The target is the signal recognition particle 19 kDa protein of Methanococcus maripaludis.

Target sequence: MKEIILWPAYIDLKRTKNEGRKVPKEIAIQNPKLKEIASKIKKMGLEYSVENKKSYPKESWEICGYIKVKVDESTSKLQFLKEICINMK

Starting antibody Fv, numbered sequentially along each chain: VH: EVQLVESGAEVKKPGSSVKVSCKASGGTFRFYAISWVRQAPGQGLEWMGRISTSLDTTRYAQKFQGRVTITADESTSTAYMELSSLRSEDTAVYYCARIGEEGDSYWLEYWGQGTTVTVSS VL: QSALTQPASVSGSLGQSVTISCTGTSSDIGGYDSVSWYQQHPGKAPNLMIYDSNRASGVSNRFSGSKSGNTASLTISGLQAEDEADYYCSSETTNTDLVFGGGTKLTVL

Backbone model:
């Protein structure tokens, strides 16, 4: 098992890659909310924790929170993020 | 509507393994976890573990850790549970169940019909 | 090792109400916002009745769920013969494992 940290910025349609988006714009989510992301992770049956009061590093003045998720060692971060985006659609 | 259909009853000897299948239809397989729950005769329900069907990530109850293996095949919408080193106390009905779509908690909304596994010499 | 305790049996007469309790032996129920209830008739798979305080699709409004502190309750009003079954509560642990109570056999007199 390995741990992936998911910031909403990683999948946010309104952010550039310099602003922290890690998925292609075509599959990114408009206005991704931490609670919506966590709900999908839970339905997928993954072990996770939510940290609600942390700033994203590239925008430290704004509090957005993040999710820690435990996945199998073979799961790439990018593939995981894409799966979340597909599920959120 | 979501339906889960399990494989047929099995009779096994102690020390062997059993692999039960659970074919899902009527929903989106990859987005929802599948759990396995067993029930020995006259006993209660016992959660064995679950799998994230798109990512193959598993979680096992401590009691079954090391003896249970849960897998999924997204292409056939089928989950599998394999229990090894069988003993007579593993005689039970084995259910697959899928998490419900609403709310933020685990509840098992859809259930297979159950697979009877009998372990005897 | 279930963290959820249910009475082994309860009984009630036709038309009356009964309540089945489900108590955590730790802060499991109090630390987890969700309790679900399942009905199981002999020889059949469990059937989801209540998740949190909501009735599952197709479940009669005679069934209701509530929670106070570490105790969840399933109340069945207007008892009918078909309500005779085993009832299980369930909740999740802090590491997202699912646990069941020991089960309660309801007898309708």
């Amino acid at each position: 098992m390995k741990e992936i940290i998911l910031w909403p910025a990683y999948i946010d349609l309104k952010r550039t890659k310099n602003e922290g988006r890690k998925v292609p714009k075509e599959i990114a989510i408009q206005n991704p909310k931490l609670k919506e992301i966590a709900s999908k992770i839970k339905k997928m049956g993954l072990e996770y924790s939510v940290e609600n009061k942390k700033s994203y590093p590239k925008e430290s003045w704004e509090i957005c929170g993040y999710i820690k998720v435990k996945v199998d060692e073979s799961t790439s971060k990018l593939q995981f993020l894409k799966e979340i985006c597909i599920n959120m659609k | 509507e979501v339906q889960l259909v399990e494989s047929g009853a099995e009779v096994k000897k102690p020390g062997s393994s059993v692999k039960v299948s659970c074919k899902a239809s009527g929903g989106t397989f990859r987005f929802y976890a599948i759990s396995w729950v067993r029930q020995a005769p006259g006993q209660g329900l016992e959660w064995m573990g679950r799998i994230s069907t798109s990512l193959d990530t598993t979680r096992y109850a401590q009691k079954f850790q090391g003896r249970v293996t849960i897998t999924a095949d997204e292409s056939t919408s089928t989950a599998y549970m394999e229990l090894s080193s069988l003993r007579s106390e593993d005689t039970a009905v084995y259910y697959c169940a899928r998490i419900g779509e609403e709310g933020d908690s685990y509840w098992l909304e859809y259930w297979g019909q159950g697979t009877t596994v009998t372990v005897s010499s | 090792q279930s963290a959820l305790t249910q009475p082994a049996s309860v009984s009630g007469s036709l038309g009356q109400s009964v309540t089945i309790s489900c108590t955590g032996t730790s802060s499991d129920i109090g630390g987890y916002d969700s309790v679900s209830w399942y009905q199981q008739h002999p020889g059949k798979a469990p059937n989801l009745m209540i998740y949190d305080s909501n009735r599952a699709s197709g479940v009669s409004n005679r069934f209701s769920g509530s929670k106070s502190g570490n105790t969840a309750s399933l109340t069945i009003s207007g008892l009918q013969a078909e309500d005779e079954a085993d009832y299980y509560c369930s909740s999740e642990t802090t590491n997202t494992d699912l646990v069941f109570g020991g089960g309660t056999k309801l007898t309708v007199l």

All structures and outcomes here are computed predictions, untested by experiment.

## Design 1

Heavy Tyr106 rests against target Lys42 and Gly45 and hydrogen-bonds to the Lys42 backbone. Does the Tyr106Phe variant hold the target as well as before?

Yes, predicted binding is about the same, and the start remains the current lead. Phenylalanine keeps the packing without the hydrogen bond, suggesting that the hydroxyl is dispensable.

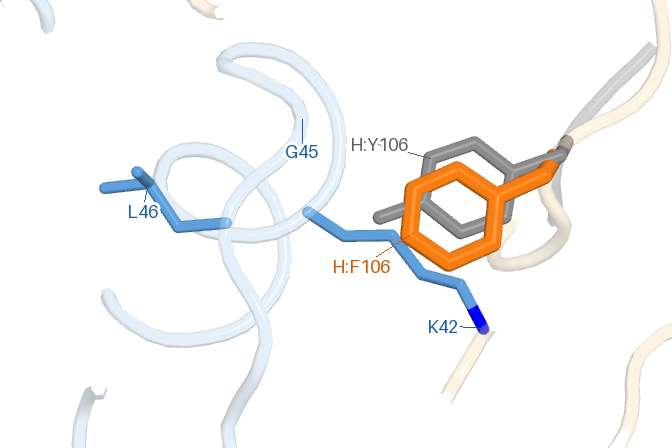
Heavy Tyr106Phe, old side chain gray and new orange, with target Lys42, Gly45 and Leu46 in blue. In every panel, a dashed line is a polar contact in that particular model; the text counts only contacts that most of the models share.

## Design 2

Heavy Tyr32 lies against target Lys43. Does Tyr32Arg gain or lose affinity?

It loses a great deal of predicted affinity. The modelled complex is too uncertain to assign contacts, but replacing an aromatic ring with a positive charge may repel the lysine.

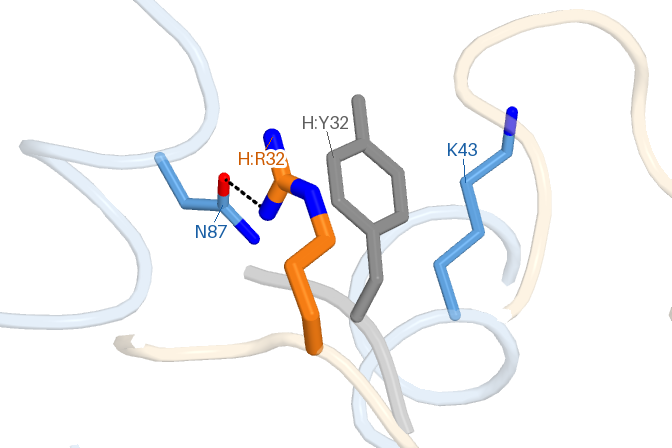
Heavy Tyr32Arg with target Lys43 and Asn87.

## Design 3

Heavy Ser52 hydrogen-bonds to the target Met44 backbone and touches Leu46. Heavy Leu55 meets target Met44, Leu46 and Phe80, while light Thr96 grazes target Glu47. What follows from heavy Ser52Ala/Leu55Phe with light Thr96Phe?

A slight predicted improvement, making this the current lead. Heavy Ala52 gives up the hydrogen bond and sits against target Gly45 and Leu46. Heavy Phe55 additionally reaches target Thr75 and Glu83, and light Phe96 covers target Lys42, Glu47 and Tyr48. The rings probably bury more surface, though this design cannot separate the mutations' effects.

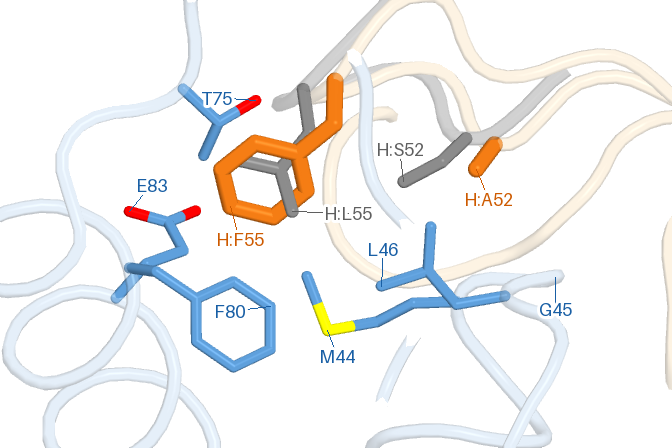
Heavy Ser52Ala/Leu55Phe with target Met44, Gly45, Leu46, Thr75, Phe80 and Glu83.

## Design 4

Heavy Phe31 contacts target Ile86 and Asn87, heavy Ile99 contacts target Lys43, and light Glu92 forms a salt bridge with target Lys42. What does heavy Phe31Leu/Ile99Glu with light Glu92Gln do to affinity?

It lowers predicted affinity sharply, leaving no reliable binding arrangement. Lost hydrophobic packing or the missing charge pair could be responsible.

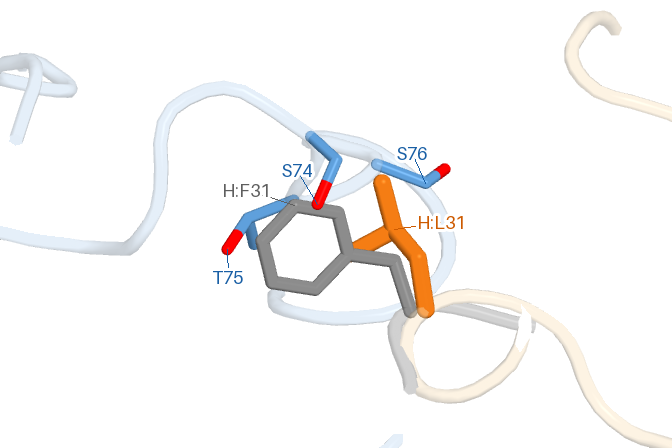
Heavy Phe31Leu, with the old binder overlaid on the new pose, near target Ser74, Thr75 and Ser76.

## Design 5

Heavy Ser54 now only brushes target Met44 and Glu83. Heavy Ile99 rests on target Lys43, which heavy Trp107 grazes. Does Ser54Val/Ile99Val/Trp107Tyr hold on as well as the current lead?

Yes, it is predicted to bind better and becomes the current lead. Val54 packs against target Glu83, Val99 keeps the Lys43 contact, and Tyr107 stays marginal. Heavy Arg50 regains packing on target Gly45, and heavy Thr57 a hydrogen bond to the target Asp72 backbone. A closer fit may explain the gain, but no single mutation can be credited.

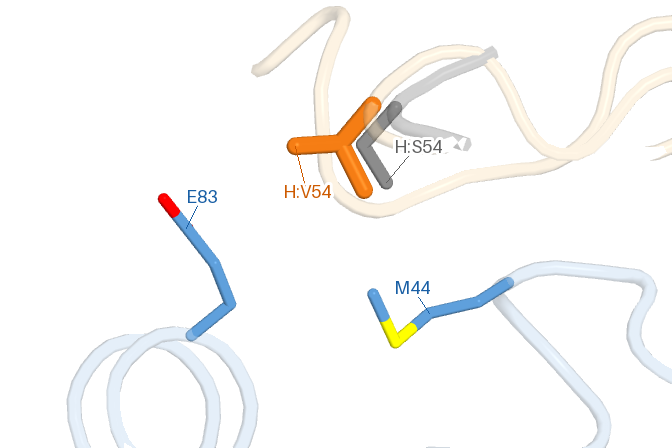
Heavy Ser54Val with target Met44 and Glu83.

## Design 6

In the current lead, heavy Tyr106 only skims target Lys42. Does Tyr106Glu gain or lose affinity?

It loses heavily in the prediction. Glutamate hardly reaches target Lys42 and Lys43, and hydrogen bonds from heavy Ala33 and Arg50 to the target backbone disappear. Since phenylalanine was tolerated earlier, a ring here probably supports the surrounding interface.

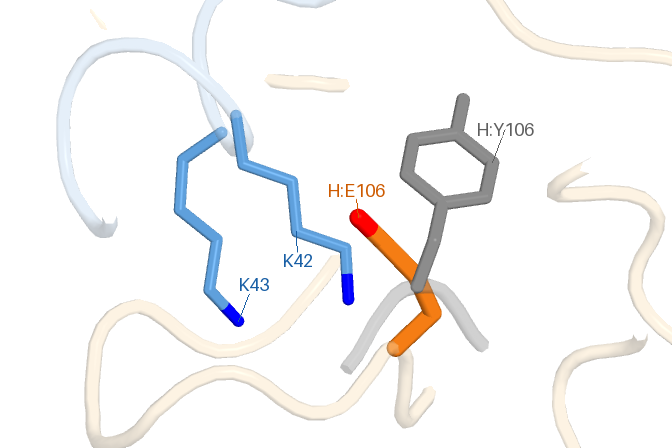
Heavy Tyr106Glu with target Lys42 and Lys43.

## Design 7

Heavy Phe31 leans on target Ile86 and Asn87. What is the predicted consequence of Phe31Ser for binding?

Decline. Serine hydrogen-bonds to target Asn87, which apparently cannot replace the ring's packing. Heavy Asp104 also loses its polar links to target Lys35, Ser39 and Lys42.

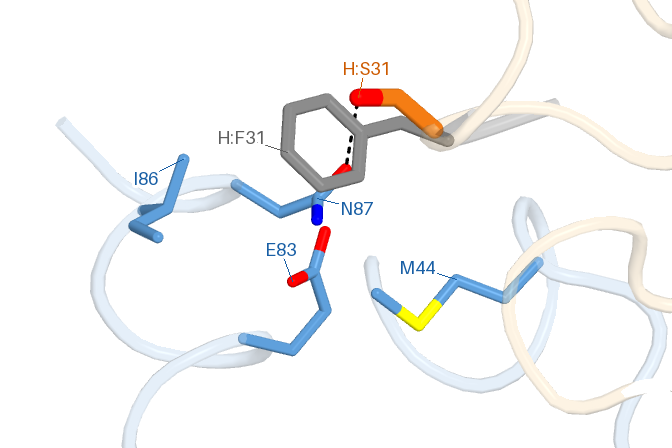
Heavy Phe31Ser with target Met44, Glu83, Ile86 and Asn87.

## Design 8

Heavy Phe55 spans target Met44, Leu46, Thr75, Phe80 and Glu83. What does the reversion Phe55Leu do to affinity?

It lowers the computed affinity. Leucine retains the three hydrophobic partners but misses Thr75 and Glu83. This isolates one mutation from design 3 and suggests that the ring's greater reach matters.

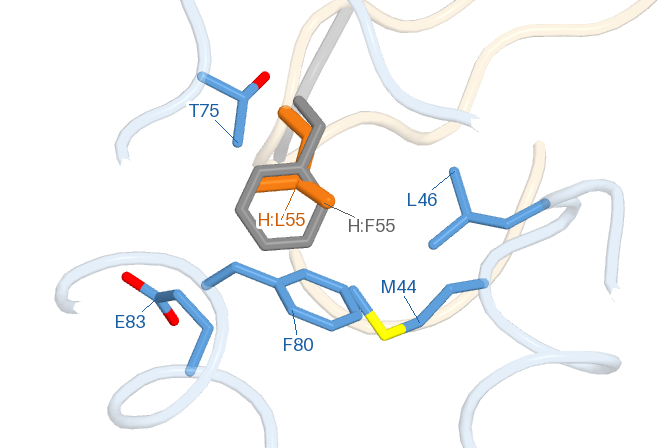
Heavy Phe55Leu with target Met44, Leu46, Thr75, Phe80 and Glu83.

## Design 9

Heavy Phe55 covers that same patch, heavy Asp104 bonds with target Lys35, Ser39 and Lys42, and the heavy Ser105 backbone bonds with target Lys43. Does Phe55His/Asp104Glu/Ser105Trp hold on as well?

No, predicted binding is far weaker, and the antibody cannot be placed with confidence. A more polar ring on the hydrophobic patch, or extra bulk in CDR-H3, could be the cause.

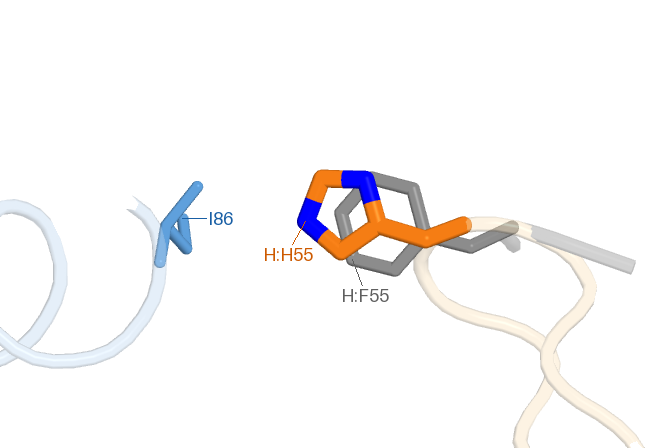
Heavy Phe55His, with the old binder overlaid on the new pose, near target Ile86.

## Design 10

Heavy Ala52 sits against target Leu46. Does Ala52Trp gain or lose affinity?

It suffers a large predicted loss. Tryptophan reaches target Met44, Leu46 and Phe80, but heavy Phe55 loses the first two and heavy Val54 leaves target Glu83. The large ring appears to crowd out its neighbors where serine and alanine fit.

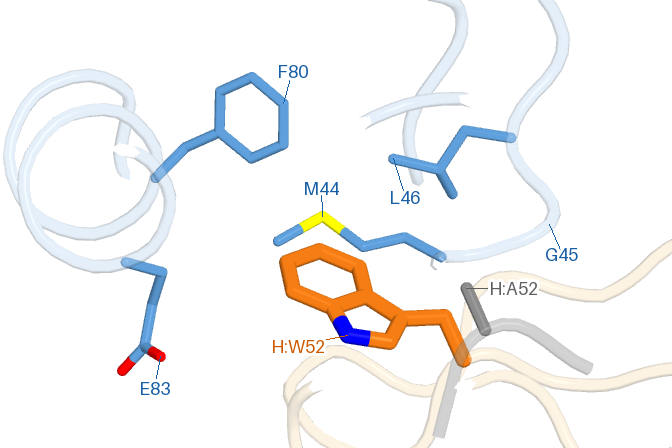
Heavy Ala52Trp with target Met44, Gly45, Leu46, Phe80 and Glu83.

## Design 11

Heavy Glu101 makes only glancing contact with target Lys43. What is the consequence of Glu101Trp for binding?

A steep predicted decline. Tryptophan is equally marginal, light Tyr32 gains contact with target Lys42, and heavy Thr57 loses its bond to target Asp72. These contacts do not explain so large a drop, though losing negative charge near the target's lysines may contribute.

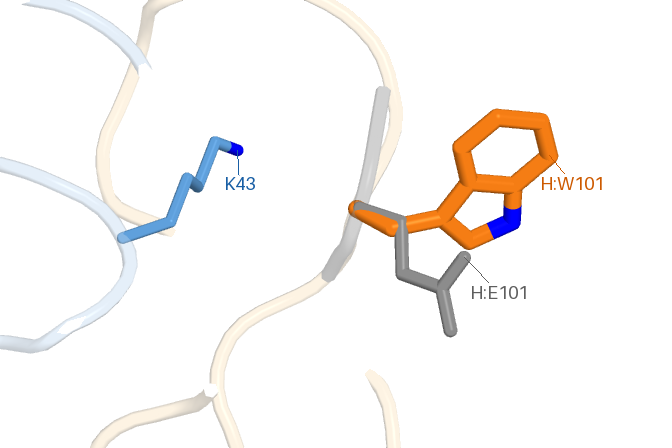
Heavy Glu101Trp with target Lys43.

## Design 12

Heavy Thr53 has no lasting contact with the target. What does Thr53Pro do to affinity?

It raises predicted affinity, and this becomes the current lead. Proline just brushes target Met44, and heavy Thr57 loses its bond to target Asp72, so contacts do not account for the gain. Proline may stiffen CDR-H2 in a suitable shape.

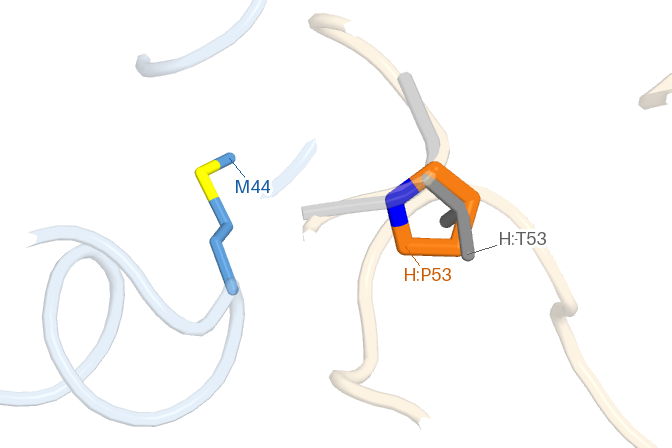
Heavy Thr53Pro with target Met44.

## Design 13

Heavy Arg50 touches target Gly45 and hydrogen-bonds to its backbone. Light Asn95 grazes target Glu47, and light Phe96 covers target Lys42, Glu47 and Tyr48. Does heavy Arg50Tyr with light Asn95Arg/Phe96Met hold on as well?

No, its modelled hold is much weaker. Tyr50 keeps the Gly45 contacts, Arg95 pairs with target Glu47 but approaches target Lys70, and Met96 trades Glu47 for target Leu46. Repulsion from Lys70 and altered packing may outweigh the new salt bridge.

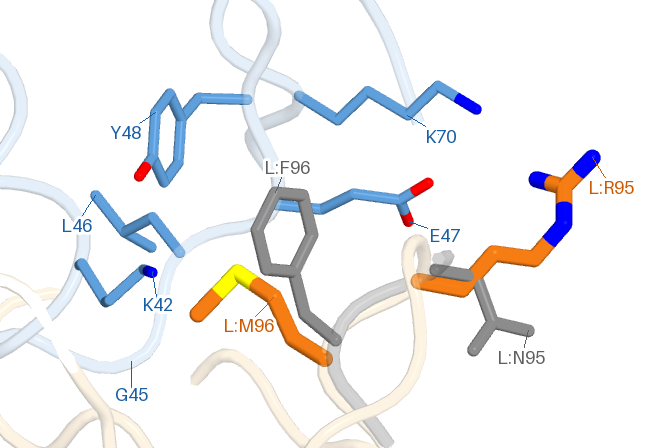
Light Asn95Arg/Phe96Met with target Lys42, Leu46, Glu47, Tyr48 and Lys70.

## Design 14

Heavy Tyr32 still lies against target Lys43. Does Tyr32Leu gain or lose affinity?

It loses predicted affinity. Leucine scarcely reaches the lysine. Together with the arginine result, this suggests that a broad, uncharged ring suits the long lysine side chain.

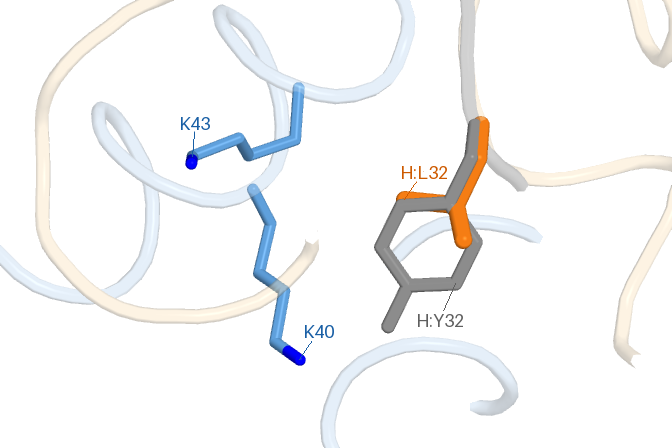
Heavy Tyr32Leu with target Lys40 and Lys43.

## Design 15

Heavy Arg50 engages target Gly45, heavy Phe55 covers the patch around target Met44, and the heavy Gly103 backbone bonds to target Ser39. What is predicted for binding with Arg50His/Phe55Ile/Gly103Ser?

Decline. His50 preserves the Gly45 contacts, Ile55 gains target Val71 but loses Met44 and Glu83, and the Ser103 backbone bonds to target Lys43 instead. Losing the ring at 55 plausibly contributes, as in design 8, although the other mutations may too.

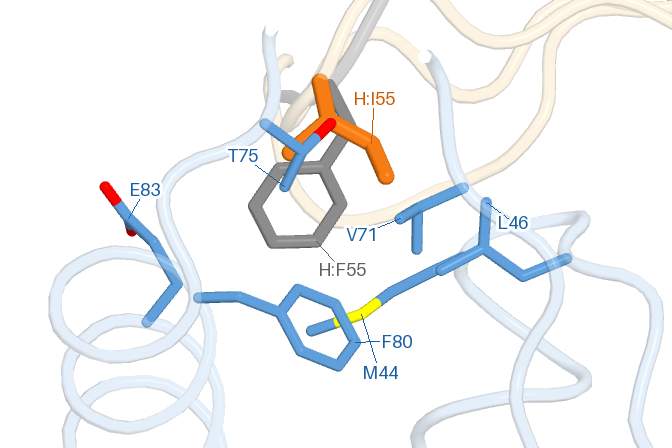
Heavy Phe55Ile with target Met44, Leu46, Val71, Thr75, Phe80 and Glu83.

## Which design comes out ahead?

Design 12 does, with predicted binding far better than the start. It carries heavy Ser52Ala/Thr53Pro/Ser54Val/Leu55Phe/Ile99Val/Trp107Tyr and light Thr96Phe.

Final sequence: VH: EVQLVESGAEVKKPGSSVKVSCKASGGTFRFYAISWVRQAPGQGLEWMGRIAPVFDTTRYAQKFQGRVTITADESTSTAYMELSSLRSEDTAVYYCARVGEEGDSYYLEYWGQGTTVTVSS VL: QSALTQPASVSGSLGQSVTISCTGTSSDIGGYDSVSWYQQHPGKAPNLMIYDSNRASGVSNRFSGSKSGNTASLTISGLQAEDEADYYCSSETTNFDLVFGGGTKLTVL

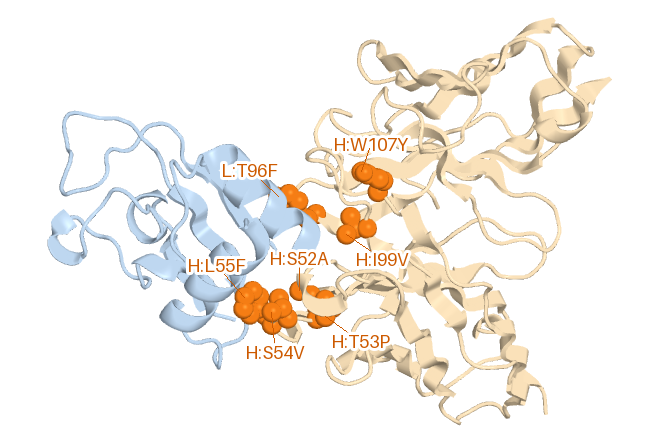
The final complex, target pale blue and binder pale orange, with side chains that differ from the start as orange spheres.

## What does this target want from a binder?

The predictions favor aromatic rings at heavy 31 against target Ile86 and Asn87, at heavy 32 against target Lys43, at heavy 55 over target Met44, Leu46 and Phe80, and at heavy 106 near target Lys42. They also favor a small residue at heavy 52, proline at 53 and retaining glutamate at 101.

In the best model, backbone hydrogen bonds from heavy Ala33 and CDR-H3 hold target Lys43, while light Phe96 covers target Lys42, Glu47 and Tyr48. Salt bridges join heavy Arg30, Arg59 and Asp104 and light Glu92 to target Glu83, Glu47, Lys35 and Lys42, respectively, though none is tested alone.

The predictions argue against giving up the heavy-chain rings at 31, 32, 55 and 106, especially for arginine at 32 or glutamate at 106, and against tryptophan at heavy 52 or 101.